Nanobody design against an Actinomycetes DUF86 domain-containing protein

The target was a DUF86 domain-containing protein from Actinomycetes, possibly a single domain of it, with this sequence: MNDRDERSLREIVRLCDDGARLAGRGHEWYVSDDLNTPGLAAESIIIKIGENVARLSDETTAVSPQVPWSSIKRMRDRLAHHYEATDYDAVWATISIDLPRVRAEIAPLLPESPNG

The starting nanobody, numbered sequentially and not by an antibody scheme, was: DVQLVESGGGSVQAGGSLRLSCAASGRTIRWYYMAWFRQAPGKEREFVVAIDGDGGSTSYADSVKGRFTISVDNAKDTVYLQMNSLKPEDTAVYYCAAIALLSDPRTGPTYWGLGTQVTVSS

The two are predicted to dock like this:
Amino acid sequence: MNDRDERSLREIVRLCDDGARLAGRGHEWYVSDDLNTPGLAAESIIIKIGENVARLSDETTAVSPQVPWSSIKRMRDRLAHHYEATDYDAVWATISIDLPRVRAEIAPLLPESPNG
Amino acid sequence: DVQLVESGGGSVQAGGSLRLSCAASGRTIRWYYMAWFRQAPGKEREFVVAIDGDGGSTSYADSVKGRFTISVDNAKDTVYLQMNSLKPEDTAVYYCAAIALLSDPRTGPTYWGLGTQVTVSS
């Protein structure tokens, strides 16, 4: 795994953790905001994850075929291409259920950080 | 939740054509992969075709490639399966299915329709 792929994987993990913190505020908070600030923040996280996945080499993604690499990029494409009918329930499911699973499958690919 | 209703099934002689429809309600189909499966009497349900709900990428089982065409109408949240050059072995109940984009693939499709019968006579 080259240094660029390692950096991209670390960024994906960090973004998954951001999603988890957002989801940790609860679904009631997520759906009650009249400006949809939580929904917009969550979709931005997912888009950024997709951008980092797109930078990964085929060698790196082949190590963990259980991670839905292609579907993550498709989700980014749906969100980034600006559809008036974004399904913010799908966005919630992504950050609250799917991203923790993806994070758990990606984290073992990374070497531990040195003490430092 | 997504509710899926199939239509367009029926009986046709070999070499004929049918067009199946799958209308989705409750959510927009572009946030799912949409698929058709079929189950012949005495057999396990088998994959036929999938399309992402935004109409992009498609995947066909080898047994139907070149004869079947899947398409979507996002404005109507409807998926179509055009079946040409039908053979008796295409006889089955055809099920529409929706697969959430990031769901665990080991659990299979997220939603299923009730199915529509297709019968192809010799």

All structures and binding effects here are model predictions, and experiments might show something different.

The first trial, L101P in CDR3, scored about level with the starting design. The binder's L101 had packed against target M75 and R78 and made a backbone hydrogen bond to target S71. Proline, which has no amide hydrogen to donate and a much shorter reach, kept only the M75 contact, and the pose shifted. The binder's L102 lost its backbone hydrogen bond to target R101, but the backbones of L102 and S103 both bonded to target D98, and binder Y32 came to rest on target A90. These gains may have offset the losses. The starting design remained the incumbent.

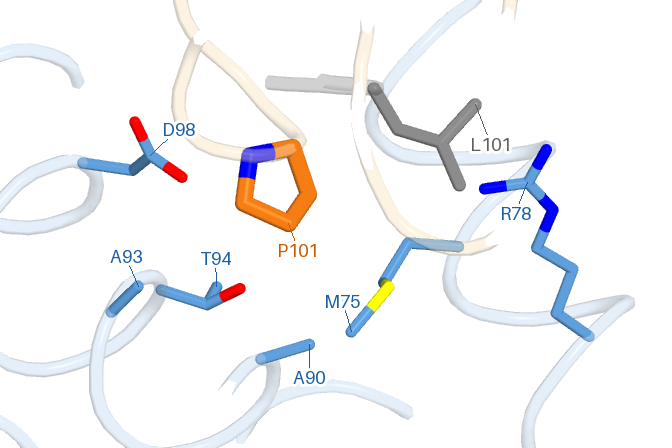
L101P near target M75, R78 and D98, with the old side chain in gray, the new one in orange and target residues in blue. Throughout, dashed lines are the polar contacts of just the one model drawn; the text goes by what most predictions agree on, which may be fewer bonds.

In the second trial, A100T in CDR3, the predicted effect was positive. Alanine had made no consistent contact with the target, whereas threonine hydrogen-bonded to target D98. The binder's S103 also bonded to D98, and its Y32 packed on target A90. In exchange, target S71 lost its hydrogen bonds with binder Y33 and L101 and its packing with L102. A carboxylate is a good acceptor for hydroxyl groups, so the new bonds to D98 plausibly outweighed what was given up at S71. A100T was carried forward.

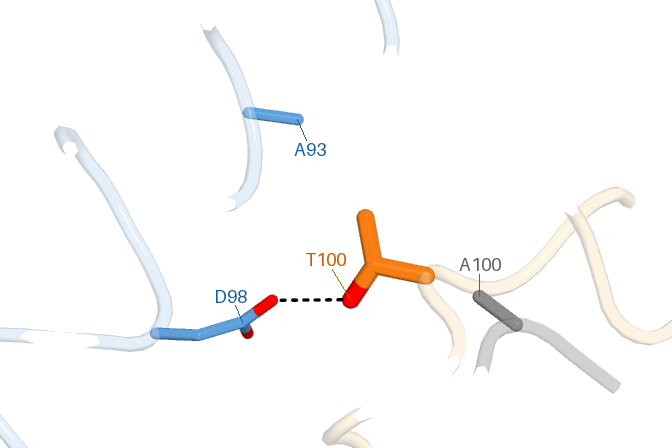
A100T beside target A93 and D98.

The third trial, R30K in CDR1, left the design's standing essentially unchanged. Lysine preserved the hydrogen bond from the binder's backbone to target R78, and added packing and a salt bridge with target E84. Elsewhere, binder D52 lost its salt bridge to target R74. One ion pair may simply have replaced another, or the pair with E84 may have been worth little, as is common where water competes for the charges. Arginine stayed.

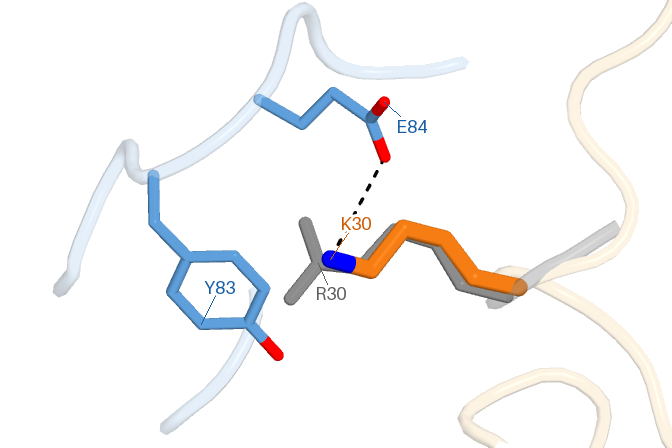
R30K near target Y83 and E84.

T100P, the fourth trial, scored far below the incumbent. The binder's hydroxyl that had bonded to target D98 was gone, and the variant could not be placed on the target with confidence. Losing the hydroxyl was unlikely to be the whole reason, because the starting design had formed an interface with alanine here. More probably, proline's ring and missing amide hydrogen disturbed the backbone at the beginning of CDR3. Threonine was retained.

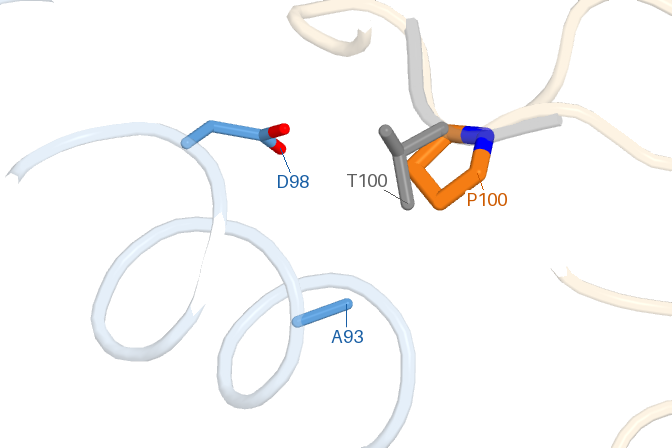
T100P with target A93 and D98.

The fifth trial, R30D, had a roughly neutral predicted effect. Despite the reversal of charge, the binder's backbone at this position still hydrogen-bonded to target R78, and the only addition was packing between binder L102 and target S71. With arginine, lysine and aspartate performing alike, position 30 appeared to contribute through its main chain, which all three share. The incumbent was unchanged.

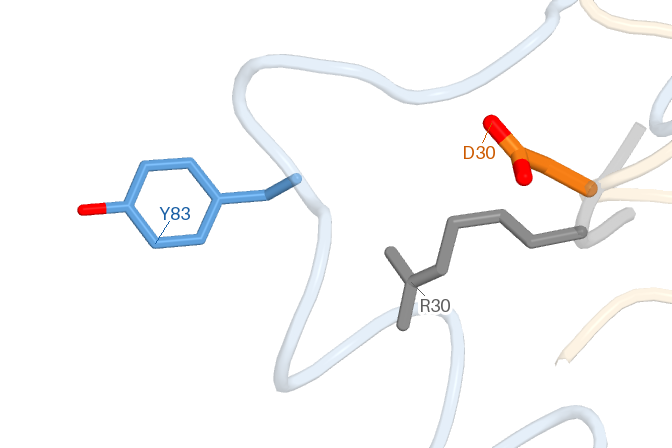
R30D near target Y83.

With Y32W in CDR1, the sixth trial scored above the incumbent. The binder's tyrosine had packed only on target A90. Tryptophan spread across target D87, D89, A90 and A93 and hydrogen-bonded to D87. Alanines on a helix leave a low, nonpolar surface that a broad ring can cover, and the indole NH can donate to a carboxylate at its edge. That match of shape and polarity probably accounted for the gain, and Y32W joined A100T in the incumbent.

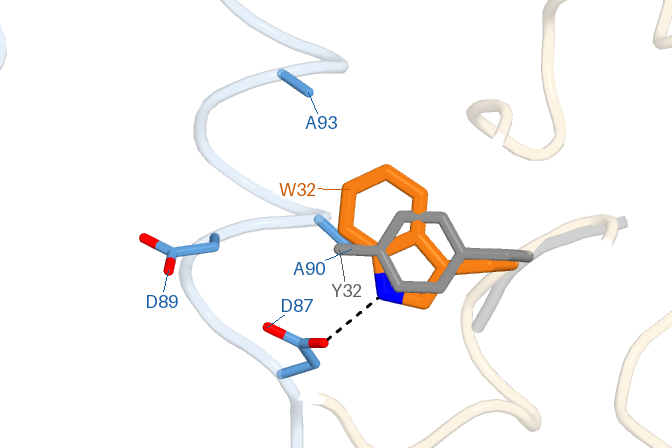
Y32W against target D87, D89, A90 and A93.

The predicted effect of the seventh trial, D54L in CDR2, was negative. The binder's aspartate had formed salt bridges with target R74 and R78. Leucine packed against both arginines but could not pair with their charges. Binder D52 also lost its salt bridge to R78 and binder L101 its packing on that residue, while binder L102 gained contact with target T94. Two neighboring arginines make a strongly positive patch, and nonpolar contact was apparently a poor replacement for a counter-charge there. D54 was kept.

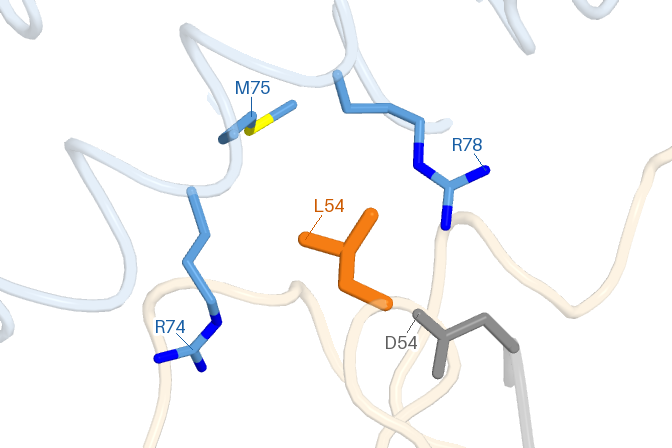
D54L with target R74, M75 and R78, the old binder laid onto the new pose.

The eighth trial, D52E in the same loop, scored neither clearly above nor clearly below the incumbent. The binder's D52 had paired with both target R74 and R78, while the longer glutamate paired with R74 alone. The negative charge remained next to the arginines, which suggested that its exact placement mattered little. The substitution was not adopted.

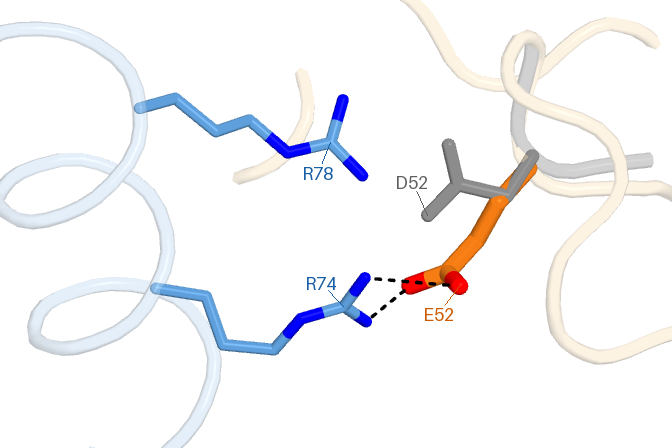
D52E beside target R74 and R78.

In the ninth trial, W32I, the predicted effect was strongly negative. Where the binder's tryptophan had hydrogen-bonded to target D87 and covered D87, D89, A90 and A93, isoleucine left no reliable model of the complex. Isoleucine is hydrophobic, but it is shorter, branches close to the backbone and has no side-chain donor. Since tyrosine had supported an interface and tryptophan had improved it, the position seemed to need a large, flat ring more than hydrophobicity alone. W32 stayed.

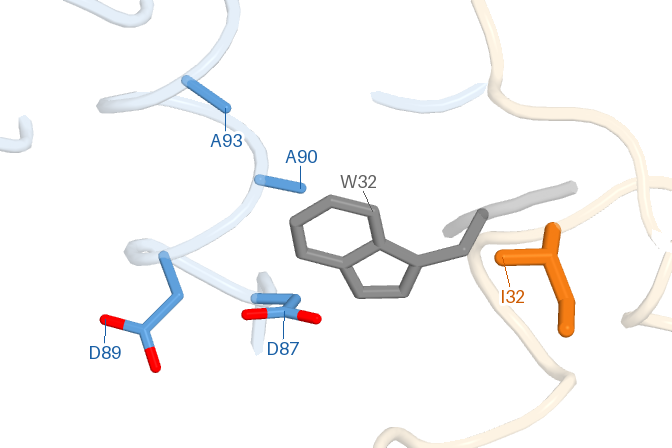
W32I with target D87, D89, A90 and A93.

L102S in CDR3, the tenth trial, fell far below the incumbent. The binder's leucine had packed on target I72, M75 and D98, with its backbone hydrogen-bonded to target R101. With serine, the binding arrangement could no longer be predicted with confidence. Serine could in principle make the same backbone bond, so the likelier cause was the loss of nonpolar bulk against I72 and M75. Leucine was retained as a probable hydrophobic anchor.

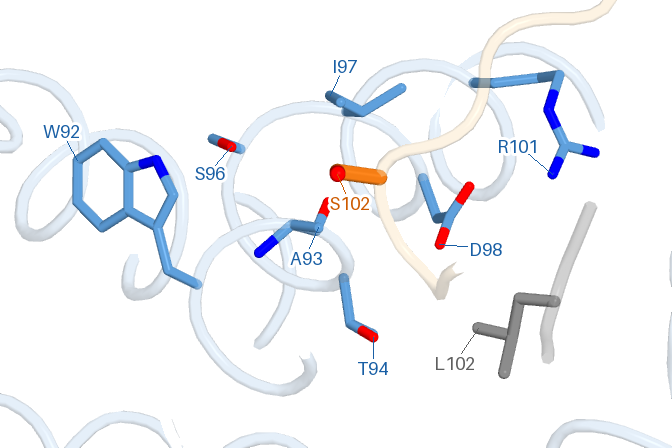
L102S near target T94, I97, D98 and R101, the variant laid onto the earlier design's pose.

The eleventh trial, P109V late in CDR3, scored above the incumbent. Neither proline nor valine at this binder position touched the target consistently, so the contacts did not explain the result. Replacing proline frees the backbone and restores an amide hydrogen, which might have let the loop settle more favorably, but that was conjecture. P109V was carried forward with Y32W and A100T.

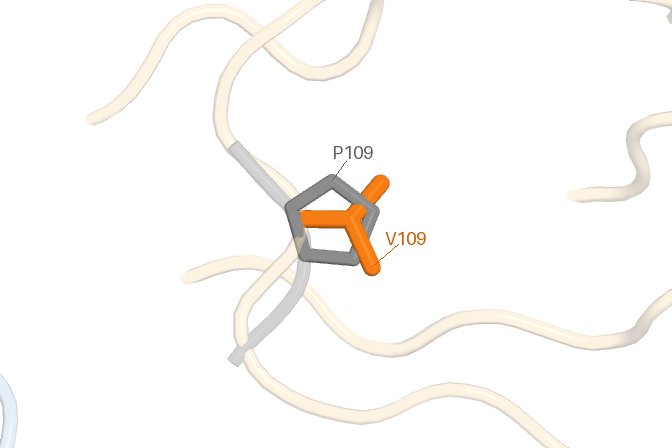
P109V, with no target residue close enough to be drawn.

The twelfth trial applied L101P to this newer incumbent, and the predicted effect was large and negative. The binder's leucine had packed on target M75 and R78, whereas proline only grazed target S71, M75, A90, T94 and D98 in a shifted pose. Binder R27 lost its salt bridges to target D87 and D89, and the backbone of binder R30 lost its bond to R78. Binder W31 gained a backbone bond to R78 and packing on A90, and binder Y33 bonded to S71, but these evidently did not compensate.

The same substitution had been neutral in the first trial. It moved the pose both times, so its cost probably depended on whether the rest of the binder could accommodate the move. No variant showed which of the intervening substitutions made the difference. L101 was kept.

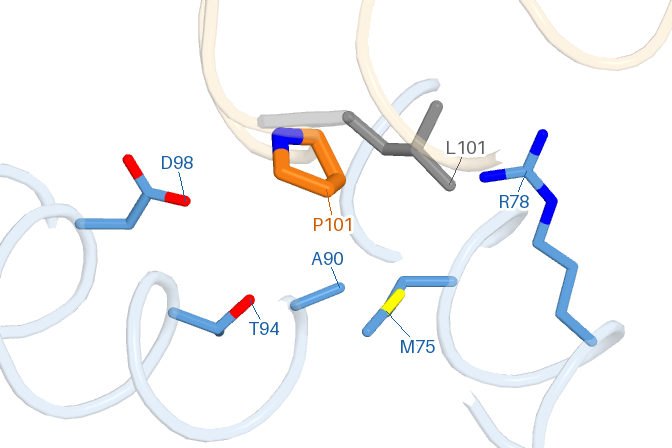
L101P among target M75, R78, A90, T94 and D98.

The thirteenth trial, R30I, scored about the same as the incumbent. By this stage the binder's R30 was packing on target E84 and forming a salt bridge with it, in addition to its backbone bond to target R78. Isoleucine gave up the salt bridge and kept the other two interactions. Basic, acidic and nonpolar side chains had now all been tolerated here, which strengthened the inference that the ion pair with E84 was dispensable. R30 remained.

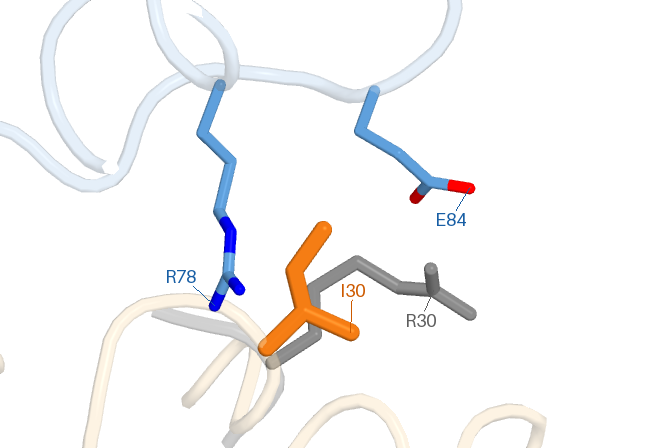
R30I next to target R78 and E84.

G53A in CDR2, the fourteenth trial, had no appreciable predicted effect. Neither glycine nor alanine made a lasting contact with the target, although the adjacent binder D54 gained packing on target R78. The loop apparently had room for a methyl group but drew no clear benefit from it, and glycine stayed.

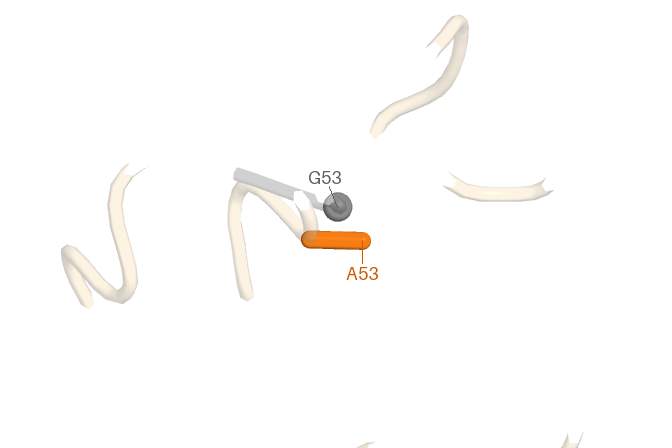
G53A, with no target residue near enough to be shown.

For the fifteenth trial, Y33N in CDR1, the predicted effect was positive. The binder's tyrosine had only brushed target S71 and R74, and asparagine made no regular target contact. Binder D54 gained a salt bridge to target R74, and binder T100 gained packing on target D98. Against that, binder W31 lost its packing on target M75, and target R78 lost both its salt bridge with binder D52 and its packing with binder L101. Removing a bulky, underused ring may have let its neighbors seat better, but such mixed changes gave no firm explanation. Y33N was carried forward.

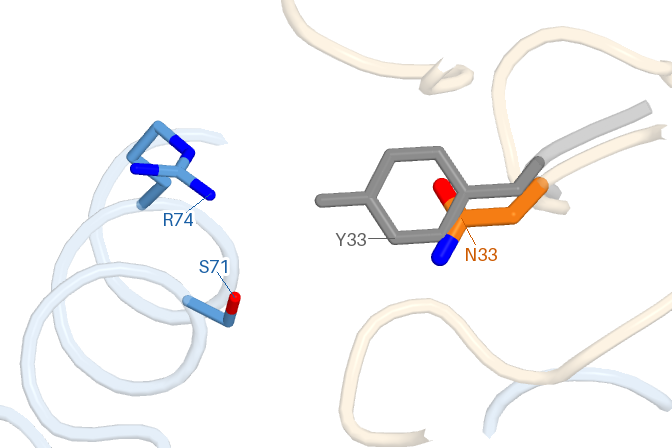
Y33N near target S71 and R74.

The sixteenth trial, T100S, scored below the incumbent. Serine kept the hydrogen bond to target D98 but lost the packing that the binder's threonine had made on target A93 and D98. Binder W31 picked up contacts with target M75 and A90 without making up the difference. The two side chains differ by one methyl group, so the hydroxyl alone seemed insufficient. Threonine's methyl probably both filled space against the helix and helped orient the hydroxyl. T100 was retained.

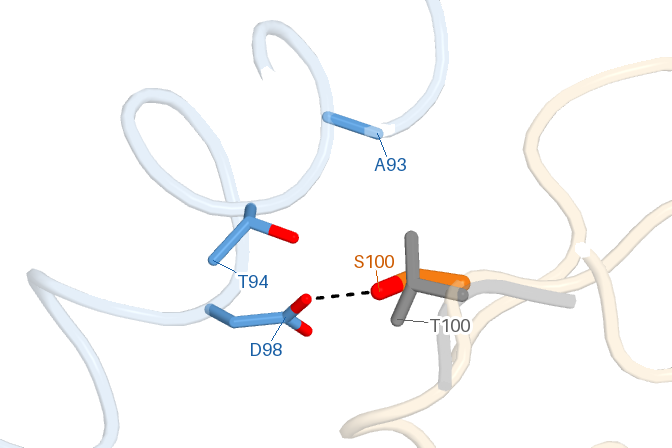
T100S beside target A93, T94 and D98.

The best design overall was Y32W+Y33N+A100T+P109V. It scored far above the starting nanobody, and its interface was predicted with confidence. Its sequence was: DVQLVESGGGSVQAGGSLRLSCAASGRTIRWWNMAWFRQAPGKEREFVVAIDGDGGSTSYADSVKGRFTISVDNAKDTVYLQMNSLKPEDTAVYYCAAITLLSDPRTGVTYWGLGTQVTVSS

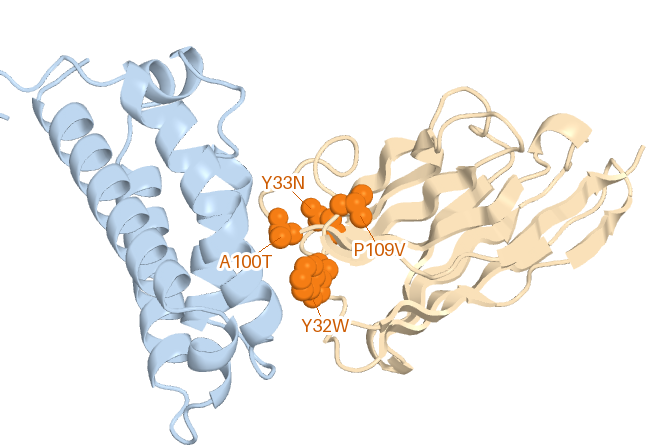
The whole final complex, with the target in pale blue, the binder in pale orange and the side chains that differ from the start as orange spheres.

Taken together, the predictions favored a binder that covered this target's nonpolar surfaces while pairing with the charges around them. In CDR1, position 32 called for a broad aromatic ring, with tryptophan lying over target D89, A90 and A93 and bonding to D87. In CDR3, position 100 was best served by threonine, which offered both a hydroxyl for target D98 and packing on A93. Position 102 called for nonpolar bulk, with leucine contacting target S71, I72, M75, T94 and D98 and its backbone bonding to R101. In CDR2, an acidic residue at 54 was favored opposite target R74.

Other binder residues completed the final interface but were never varied, so their importance remained untested. R27 paired with target D87 and D89, and S103 bonded to target D98. W31 packed on target R78, L79, T86 and D87 and hydrogen-bonded to the backbone of A85. Binder position 30 kept its backbone bond to target R78 with every side chain tried, while 52 tolerated glutamate and 53 alanine. Asparagine at 33 and valine at 109 were favored despite making no consistent target contact.

The predictions argued most strongly against proline at binder position 100, isoleucine at 32 and serine at 102, and against proline at 101 once the surrounding design had changed. They also disfavored, less severely, replacing the charge at 54 with leucine and trimming threonine at 100 to serine.